A binder at this site has to deal with acidic and basic side chains set among aromatic and aliphatic ones, on a surface pieced together from strands, loops and a bit of helix. Covering the nonpolar groups means coming close to the charges, which are costly to take out of water without a partner. The target was a DUF2188 domain-containing protein from Pseudomonadaceae, and the binder was a nanobody of 116 residues. All structures and binding effects described here were computed, and none was measured.

Target sequence: MTLALKCIVKFDGAGFWTNTVKGKRASCTANDRTAAERLADRLFGEGKATVKQQSSEPGDRDKYIASRWLLTGEALLSGQEQSHA

Starting nanobody: EVQLVESGGGLVQAGGSLGLSCSASGLTSSIFMMGWYRQAPGKQREFVARITRSGITDYADTVKGRFTISRDNAKNTVYLQMNSLKPEDTAVYYCSSEDFDDNEYWGQGTLVTVSS

Modelled complex:
């Protein structure tokens, strides 16, 4: 089952921080993509997801949003909602 | 969820100085940014200053050079040092915070009156 989740990454001046997705957050001092990748790893398992940068939205700069991401991976079926692709 | 409590408001003469503080409690580890807004009677609330958790600041043009925002991360407290106060700085000053999920929290406000 393929699952797509969105996140934002904010820059606080010293590091990049994701919002909370399904109870998880991630950060990286180096760049926004790595923060998003770490979140994807925490959501889907290490190396089991891809990230794709999305378009910015009006007001992102004022909210310190550096980038927006789509996280795509295969969800675990055990103990979770059943679905088909 | 975050609770904010302001203190330090009062009456001050034009040209004087006043320091405000705002203590945060609750889920303070989720706070991304804190700041100050103000609202004078009959006017819309306006931005004054904000500071990220790492210390990056931003100021309204009307207060640059006179006001300084700072924070003490260990105490989850932000401060607004107001110097060279003018009567037009008279307002209720509100502390604000924003978490990583863009939830906003507001204090009850503290009145600053600058007399000529």
């Amino acid at each position: 089952m393929t699952l797509a989740l969105k996140c934002i990454v904010k820059f606080d001046g010293a590091g990049f921080w994701t919002n909370t997705v399904k109870g998880k957050r991630a950060s990286c001092t180096a760049n926004d993509r790595t923060a998003a990748e770490r979140l994807a790893d925490r959501l889907f398992g290490e190396g089991k997801a891809t990230v794709k940068q999305q378009s910015s939205e009006p007001g992102d700069r004022d909210k310190y949003i550096a980038s927006r991401w789509l996280l795509t991976g295969e969800a675990l079926l055990s103990g979770q909602e059943q679905s088909h692709a | 969820e975050v609770q904010l409590v302001e203190s330090g408001g009062g009456l001050v003469q034009a040209g004087g100085s006043l320091g405000l503080s705002c203590s945060a409690s609750g889920l303070t580890s989720s706070i991304f940014m804190m700041g100050w807004y103000r609202q004078a009677p009959g006017k819309q609330r306006e931005f004054v200053a904000r500071i990220t958790r790492s210390g990056i600041t931003d100021y309204a043009d009307t207060v640059k050079g006179r006001f300084t925002i700072s924070r003490d991360n260990a105490k989850n407290t932000v401060y607004l040092q107001m110097n060279s106060l003018k009567p037009e700085d008279t307002a209720v000053y509100y502390c604000s915070s924003e978490d990583f999920d863009d939830n906003e929290y507001w204090g009850q406000g503290t009145l600053v009156t600058v007399s000529s």

Numbering runs sequentially along each chain and follows no antibody scheme. In the starting model, the nanobody's CDR1 and CDR2 gathered around the target's Asp12 and Tyr64, while CDR3 reached Lys10, Trp17, Thr20, Arg25 and Lys63. Mutations were always in the nanobody, and each candidate was made from and compared with the best design up to that point, the parent.

The first candidate was T52H, in CDR2, where the threonine hydrogen-bonded to the backbone of the target's Asp12 and packed against Asp12 and Tyr64. The result was a predicted loss. The complex could not be modelled with confidence, so there were no new contacts to read, but an imidazole ring may have been too bulky for the space.

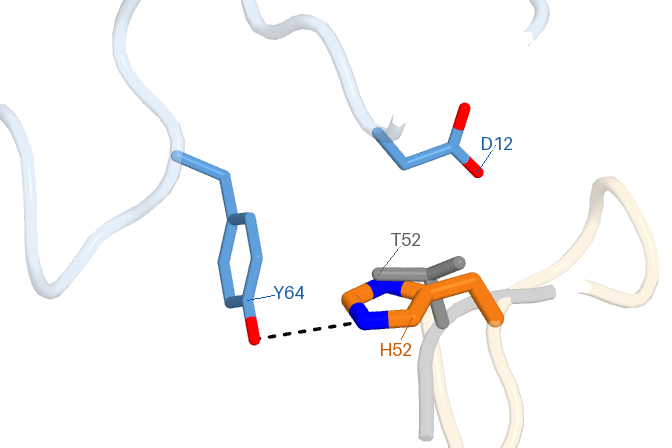
T52H beside the target's Asp12 and Tyr64, with the old side chain in gray, the new one in orange and target residues in blue. Here and below, any dashes link polar atoms that lie close in one sampled model; the text follows the consensus of the predictions, so the two can differ.

F32I changed a CDR1 phenylalanine that lay against the target's Lys10, Phe11, Asp12 and Tyr64. This too came out as a predicted loss, with no dependable pose. A shorter, branched side chain probably could not cover the same surface as the flat ring.

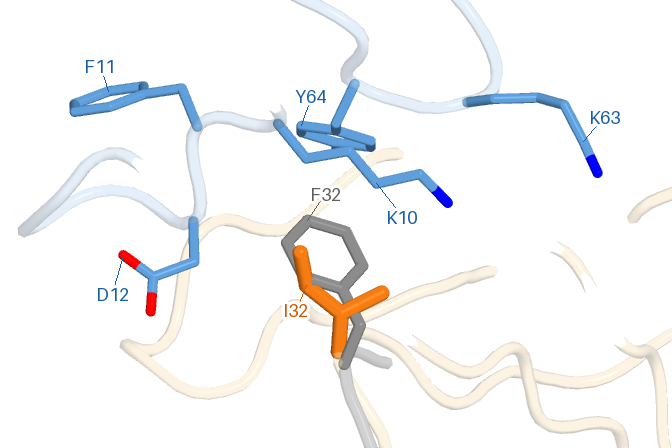
F32I with the target's Lys10, Phe11, Asp12, Lys63 and Tyr64.

F32D+E98D replaced that ring with an acid and shortened a CDR3 glutamate that formed salt bridges with the target's Lys10 and Lys63. A loss was predicted, and the binding geometry was uncertain. Either a carboxylate near the target's Asp12 or a shorter reach toward the lysines could have been responsible.

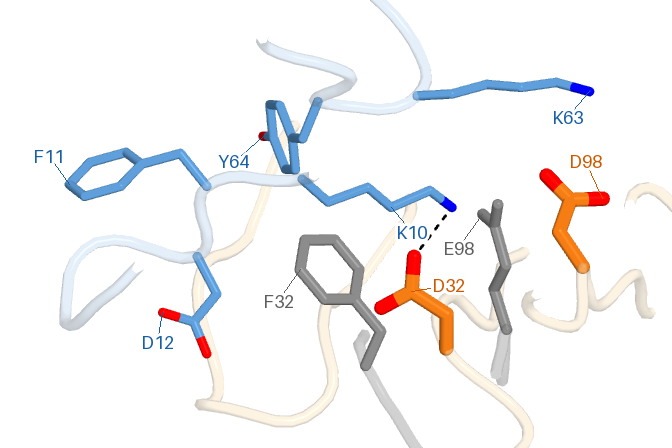
F32D+E98D among the target's Lys10, Phe11, Asp12, Lys63 and Tyr64.

S54E altered a CDR2 serine that hydrogen-bonded to the backbone of the target's Asp12 and rested on the loop from Asp12 to Ala14. It brought a large predicted gain, and this candidate became the parent. Glu54 kept the packing and made a backbone-to-backbone hydrogen bond with Asp12. Nearby, the binder's Arg53 gained a salt bridge to Asp12, and its Ile56 now packed on Phe11 and Asp12. Placing one acid near another would normally cost something, so I suspect the benefit came from a better seating of CDR2 as a whole, with Arg53 offsetting the repulsion.

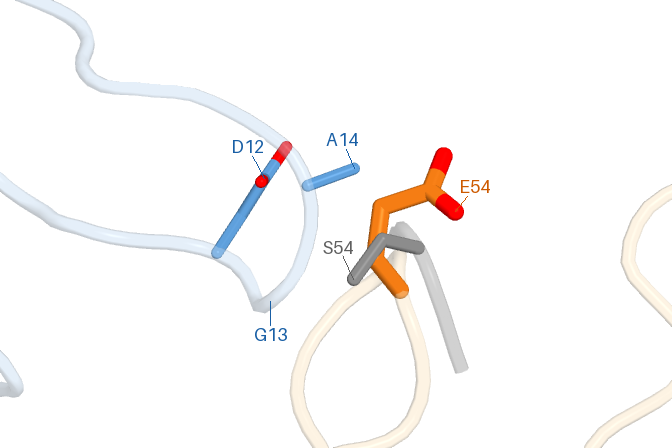
S54E against the target's Asp12, Gly13 and Ala14.

On this parent, F32Y added a hydroxyl to the ring that packed on the target's Lys10, Phe11, Asp12 and Tyr64. The predicted loss was large, and no reliable complex emerged. The tip of the ring may have had neither room nor a hydrogen-bonding partner for the extra oxygen.

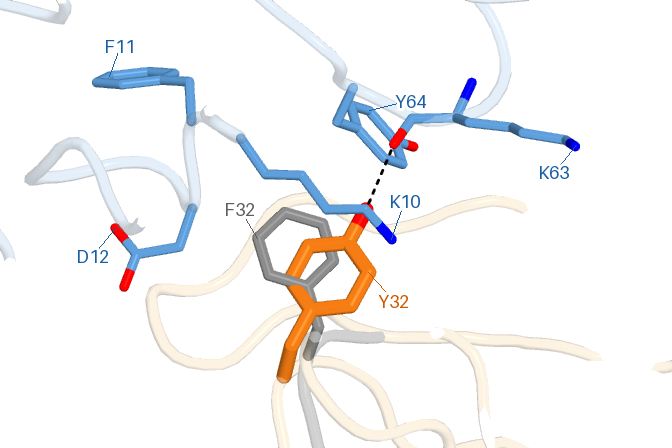
F32Y near the target's Lys10, Phe11, Asp12, Lys63 and Tyr64.

D102Y put an aromatic ring in place of a CDR3 aspartate that made a salt bridge with the target's Lys10. Here the calculation gave a large predicted loss and no trustworthy pose. The ion pair was necessarily given up, and the long, rigid ring may have fitted poorly in its place.

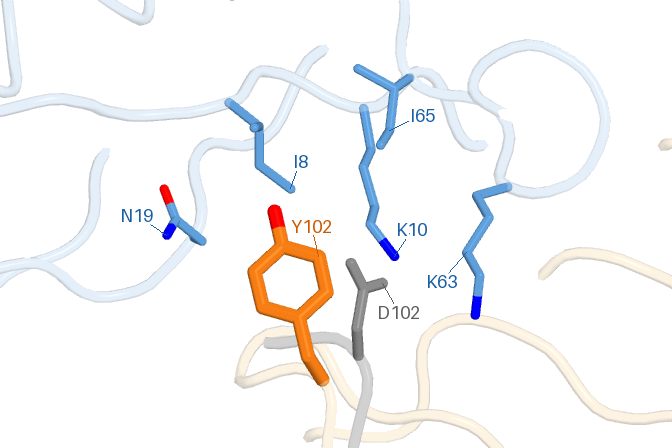
D102Y laid onto the parent's pose, with the target's Ile8, Lys10, Asn19, Lys63 and Ile65.

R50N+F100V changed both CDR2 and CDR3. The binder's Arg50 had packed on the target's Asp62 and Tyr64 and formed a salt bridge with Asp62, while its Phe100 lay against Trp17 and Arg25. Together the mutations produced a large predicted loss. Asn50 packed on Tyr64 and hydrogen-bonded to it but no longer engaged Asp62, and Val100 touched Arg25 without reaching Trp17. Both changes removed plausible anchors, and their shares could not be separated here.

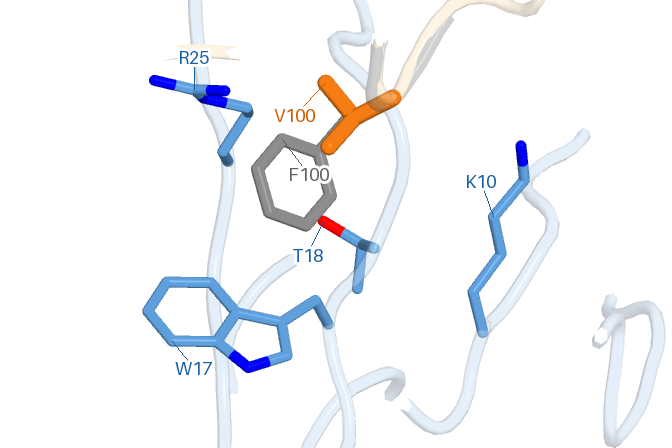
The F100V mutation of this pair, with the target's Lys10, Trp17, Thr18 and Arg25.

F100S took away the same ring from the target's Trp17 and Arg25, with nothing else changed. A large predicted loss followed. The serine only grazed Ile8, Lys10 and Asn19, which suggested that this position needed enough nonpolar bulk to cover the indole and the arginine side chain.

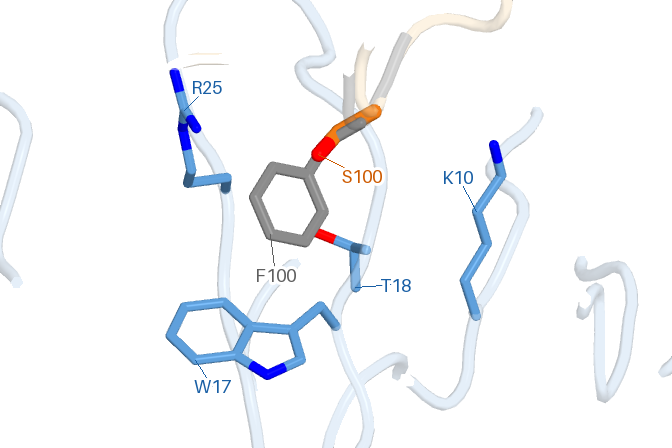
F100S with the target's Lys10, Trp17, Thr18 and Arg25.

F32I was then tried on the parent carrying Glu54, where Phe32 still touched the target's Lys10, Phe11, Asp12 and Tyr64. It gave a large predicted loss, this time with a pose that could be read. Ile32 kept Lys10 and Asp12 but missed both aromatic residues, and the binder's Ile56 came off Asp12. In CDR3, Glu98 gained a salt bridge to Lys10, which it had lacked in this parent, Asp99 gained a backbone hydrogen bond to Lys10, and Asp102 paired with Lys63. These polar additions apparently could not make up for the missing packing on Phe11 and Tyr64.

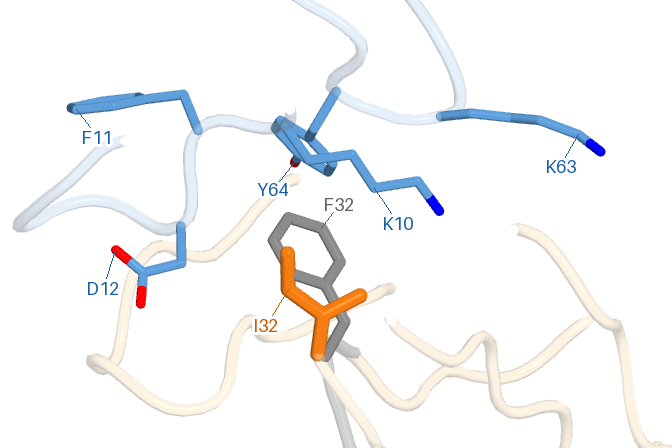
F32I in the Glu54 background, with the target's Lys10, Phe11, Asp12, Lys63 and Tyr64.

D99Q neutralized a CDR3 aspartate that only brushed the target's Lys10. The outcome was a large predicted loss. Gln99 was just as marginal, so its own contacts explained little, but its neighbors shifted. The binder's Asp101 lost its hydrogen bonds to the target's Thr20, and Arg53 came close to the like-charged Arg25, although Glu98 paired with Lys10 and Phe100 made a backbone hydrogen bond with Thr20. Asp99 may have helped to hold the loop in shape.

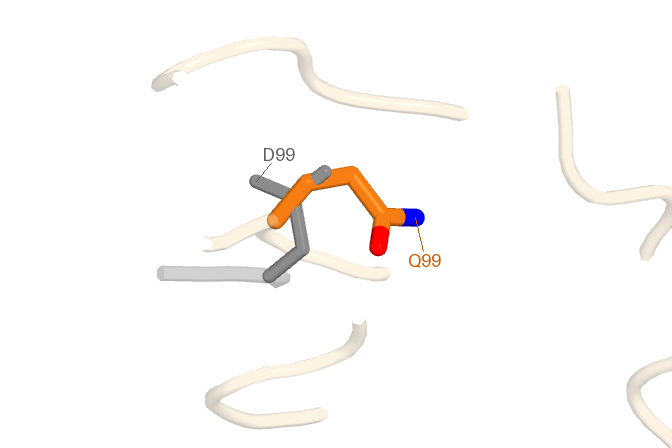
D99Q, with no target residue close enough to be drawn.

F32Y+E104D combined the added hydroxyl, on the ring facing the target's Lys10, Phe11, Asp12 and Tyr64, with a shortening of the CDR3 glutamate that paired with Lys63. The pair registered a large predicted loss and could not be placed confidently. Since F32Y alone had already done that, little could be learned about Asp104.

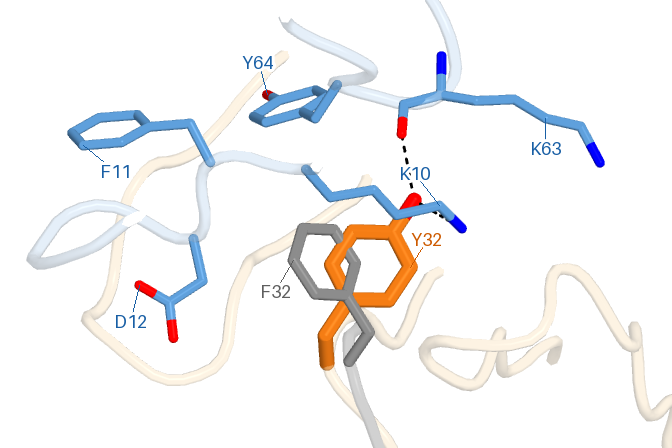
The F32Y mutation of this pair, with the target's Lys10, Phe11, Asp12, Lys63 and Tyr64.

F32D+R53T removed both the CDR1 ring and the CDR2 arginine that packed on the target's Asp12 and formed a salt bridge with it. Again there was a large predicted loss, with the pose left in doubt. Adding an acid while deleting a positive charge could have left Asp12 in an unfavorably negative setting, on top of the forfeited ring packing.

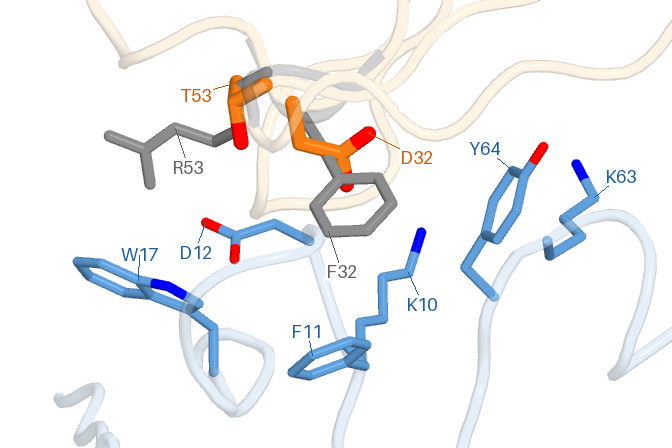
F32D+R53T laid onto the parent's pose, with the target's Lys10, Phe11, Asp12, Trp17, Lys63 and Tyr64.

R53K+D101R swapped the arginine paired with the target's Asp12 for lysine, and reversed the charge of the CDR3 aspartate that packed on Thr20 and hydrogen-bonded to its side chain and backbone. The predicted loss was large, and no convincing pose was found. Arg101 could not have accepted hydrogen bonds as a carboxylate does and might have been repelled by the target's Arg25, though the lysine may also have contributed.

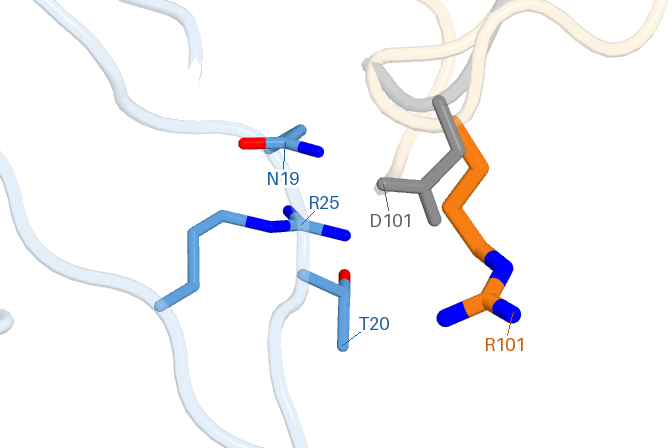
The D101R mutation of this pair laid onto the parent's pose, with the target's Asn19, Thr20 and Arg25.

D101Y changed that Thr20-binding aspartate on its own. It led to a predicted loss. The tyrosine still packed on the target's Thr20 but made neither hydrogen bond. The binder's Asp102 traded its salt bridge with Lys10 for a hydrogen bond to Asn19, Glu98 picked up Lys10, and Phe100 bonded to Thr20 backbone to backbone. The loop seemed able to adjust, without fully replacing what the carboxylate had supplied.

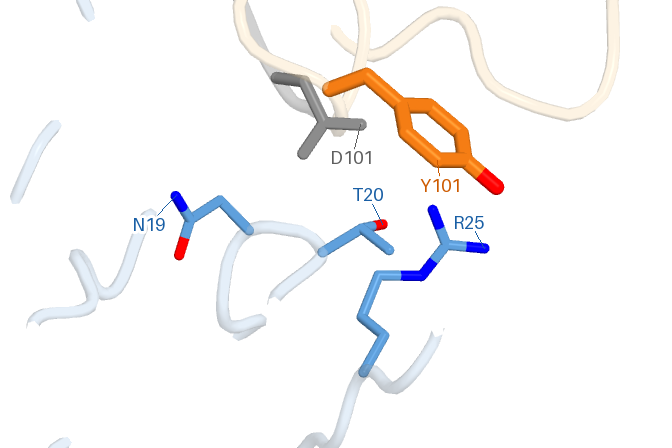
D101Y beside the target's Asn19, Thr20 and Arg25.

F100L+D102L put leucine at two CDR3 positions, replacing the ring on the target's Trp17 and Arg25 and the acid paired with Lys10. This yielded a predicted gain, and both mutations joined Glu54 in the new parent. Leu100 kept Trp17 and Arg25, Leu102 packed on Ile8, Lys10 and Ile65, and the binder's Glu98 took over the salt bridge to Lys10. The likely attraction was covering an aliphatic patch while leaving the lysine a partner, although neither leucine was tested alone.

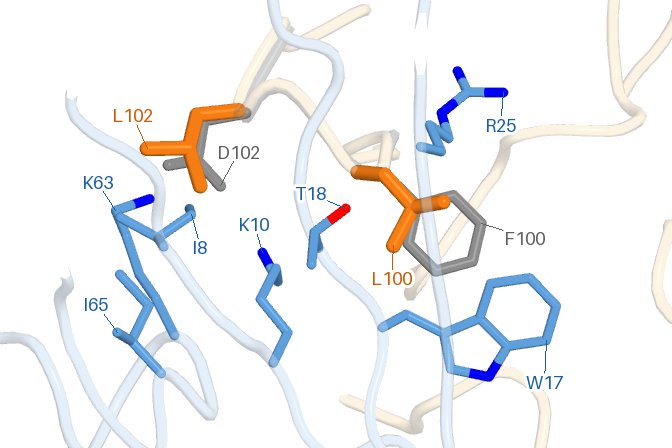
F100L+D102L with the target's Ile8, Lys10, Trp17, Thr18, Arg25, Lys63 and Ile65.

T52V replaced a hydroxyl with a methyl on the CDR2 threonine that hydrogen-bonded to the backbone of the target's Asp12 and packed on Asp12 and Tyr64. Predicted binding was essentially unchanged, and the parent was kept. Valine preserved the packing without the hydrogen bond, while the binder's Arg50 lost its salt bridge to Asp62 and Leu102 slipped off Lys10. Taken with the histidine result, this suggested that size and shape mattered more at position 52 than the hydroxyl did.

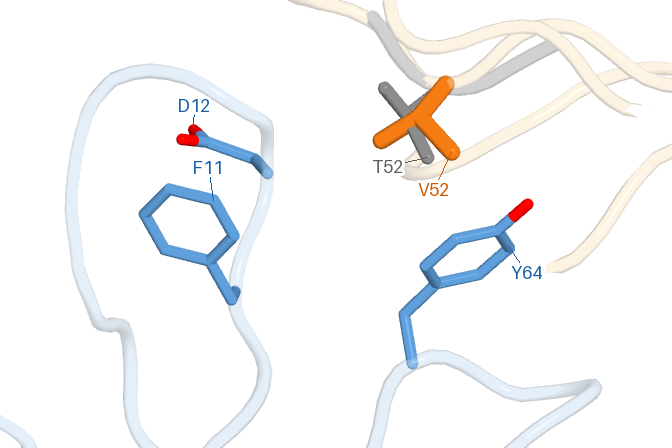
T52V with the target's Phe11, Asp12 and Tyr64.

L100V shortened the leucine lying against the target's Trp17 and Arg25. The change was a predicted loss. As before, valine reached Arg25 but not Trp17, and a new backbone hydrogen bond between the binder's Asp99 and the target's Lys10 did not compensate. Reaching the tryptophan appeared to be what set leucine and phenylalanine apart from the smaller residues.

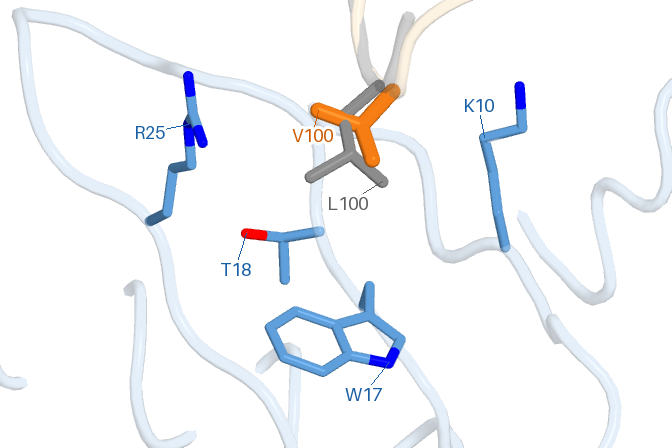
L100V with the target's Lys10, Trp17, Thr18 and Arg25.

L102R introduced a positive charge where leucine packed on the target's Ile8, Lys10 and Ile65. A large loss was predicted. The arginine retained only Ile8 and came close to the target's Arg68, so reduced packing and charge repulsion probably both counted against it.

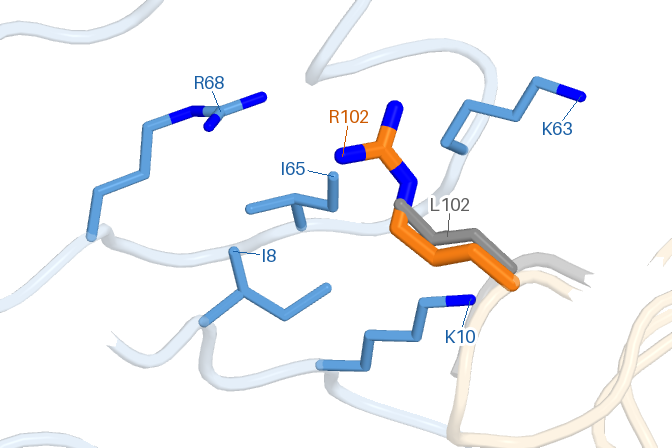
L102R among the target's Ile8, Lys10, Lys63, Ile65 and Arg68.

R53I+D101Q removed two charges. In this parent the binder's Arg53 packed on the target's Asp12 and Trp17 and paired with Asp12, while its Asp101 hydrogen-bonded to Thr20 and also formed a salt bridge with Arg25. The combination gave a large predicted loss, with no well-defined pose. Neither replacement could form an ion pair, but which one mattered more remained open.

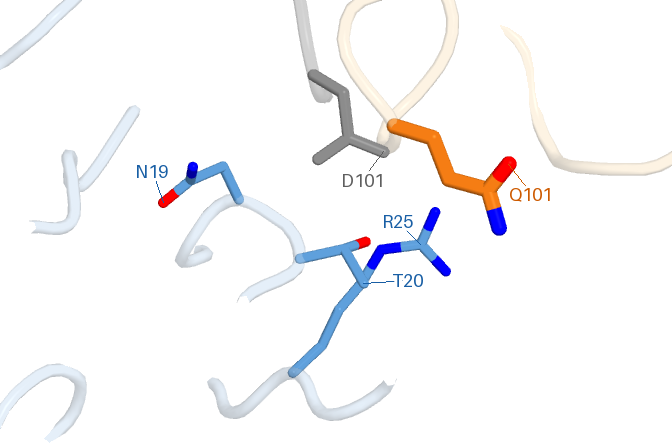
The D101Q mutation of this pair laid onto the parent's pose, with the target's Asn19, Thr20 and Arg25.

The best design overall was therefore S54E+F100L+D102L, a large predicted gain over the starting nanobody, with a confidently modelled interface.

Final nanobody: EVQLVESGGGLVQAGGSLGLSCSASGLTSSIFMMGWYRQAPGKQREFVARITREGITDYADTVKGRFTISRDNAKNTVYLQMNSLKPEDTAVYYCSSEDLDLNEYWGQGTLVTVSS

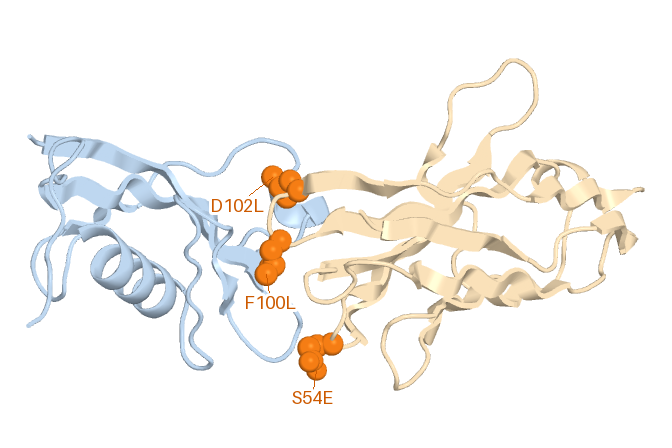
The whole final complex, with the target in pale blue, the binder in pale orange and the side chains that differ from the start as orange spheres.

For this target, the predictions favored nonpolar side chains of closely matched size, bordered by complementary charges. Binder position 32 did best with phenylalanine against the target's Phe11 and Tyr64, and neither isoleucine nor tyrosine could stand in. Position 100 needed a nonpolar side chain long enough to reach Trp17, such as leucine or phenylalanine. Alongside Leu100, leucine at 102 suited the patch formed by Ile8, Lys10 and Ile65. In CDR2, the models favored a compact threonine or valine at 52 and glutamate at 54 against the loop from Asp12 to Ala14.

Around that packing, the best model paired the binder's Arg53 with the target's Asp12, Arg50 with Asp62, Glu98 with Lys10 and Lys63, and Glu104 with Lys63, though none of these binder residues was mutated alone. The predictions also favored keeping Asp101 for the target's Thr20 and Arg25, and Asp99 despite its scant direct contact. They argued against histidine at 52, valine or serine at 100, tyrosine at 101 or 102, and arginine at 102, where the target already presented positive charge.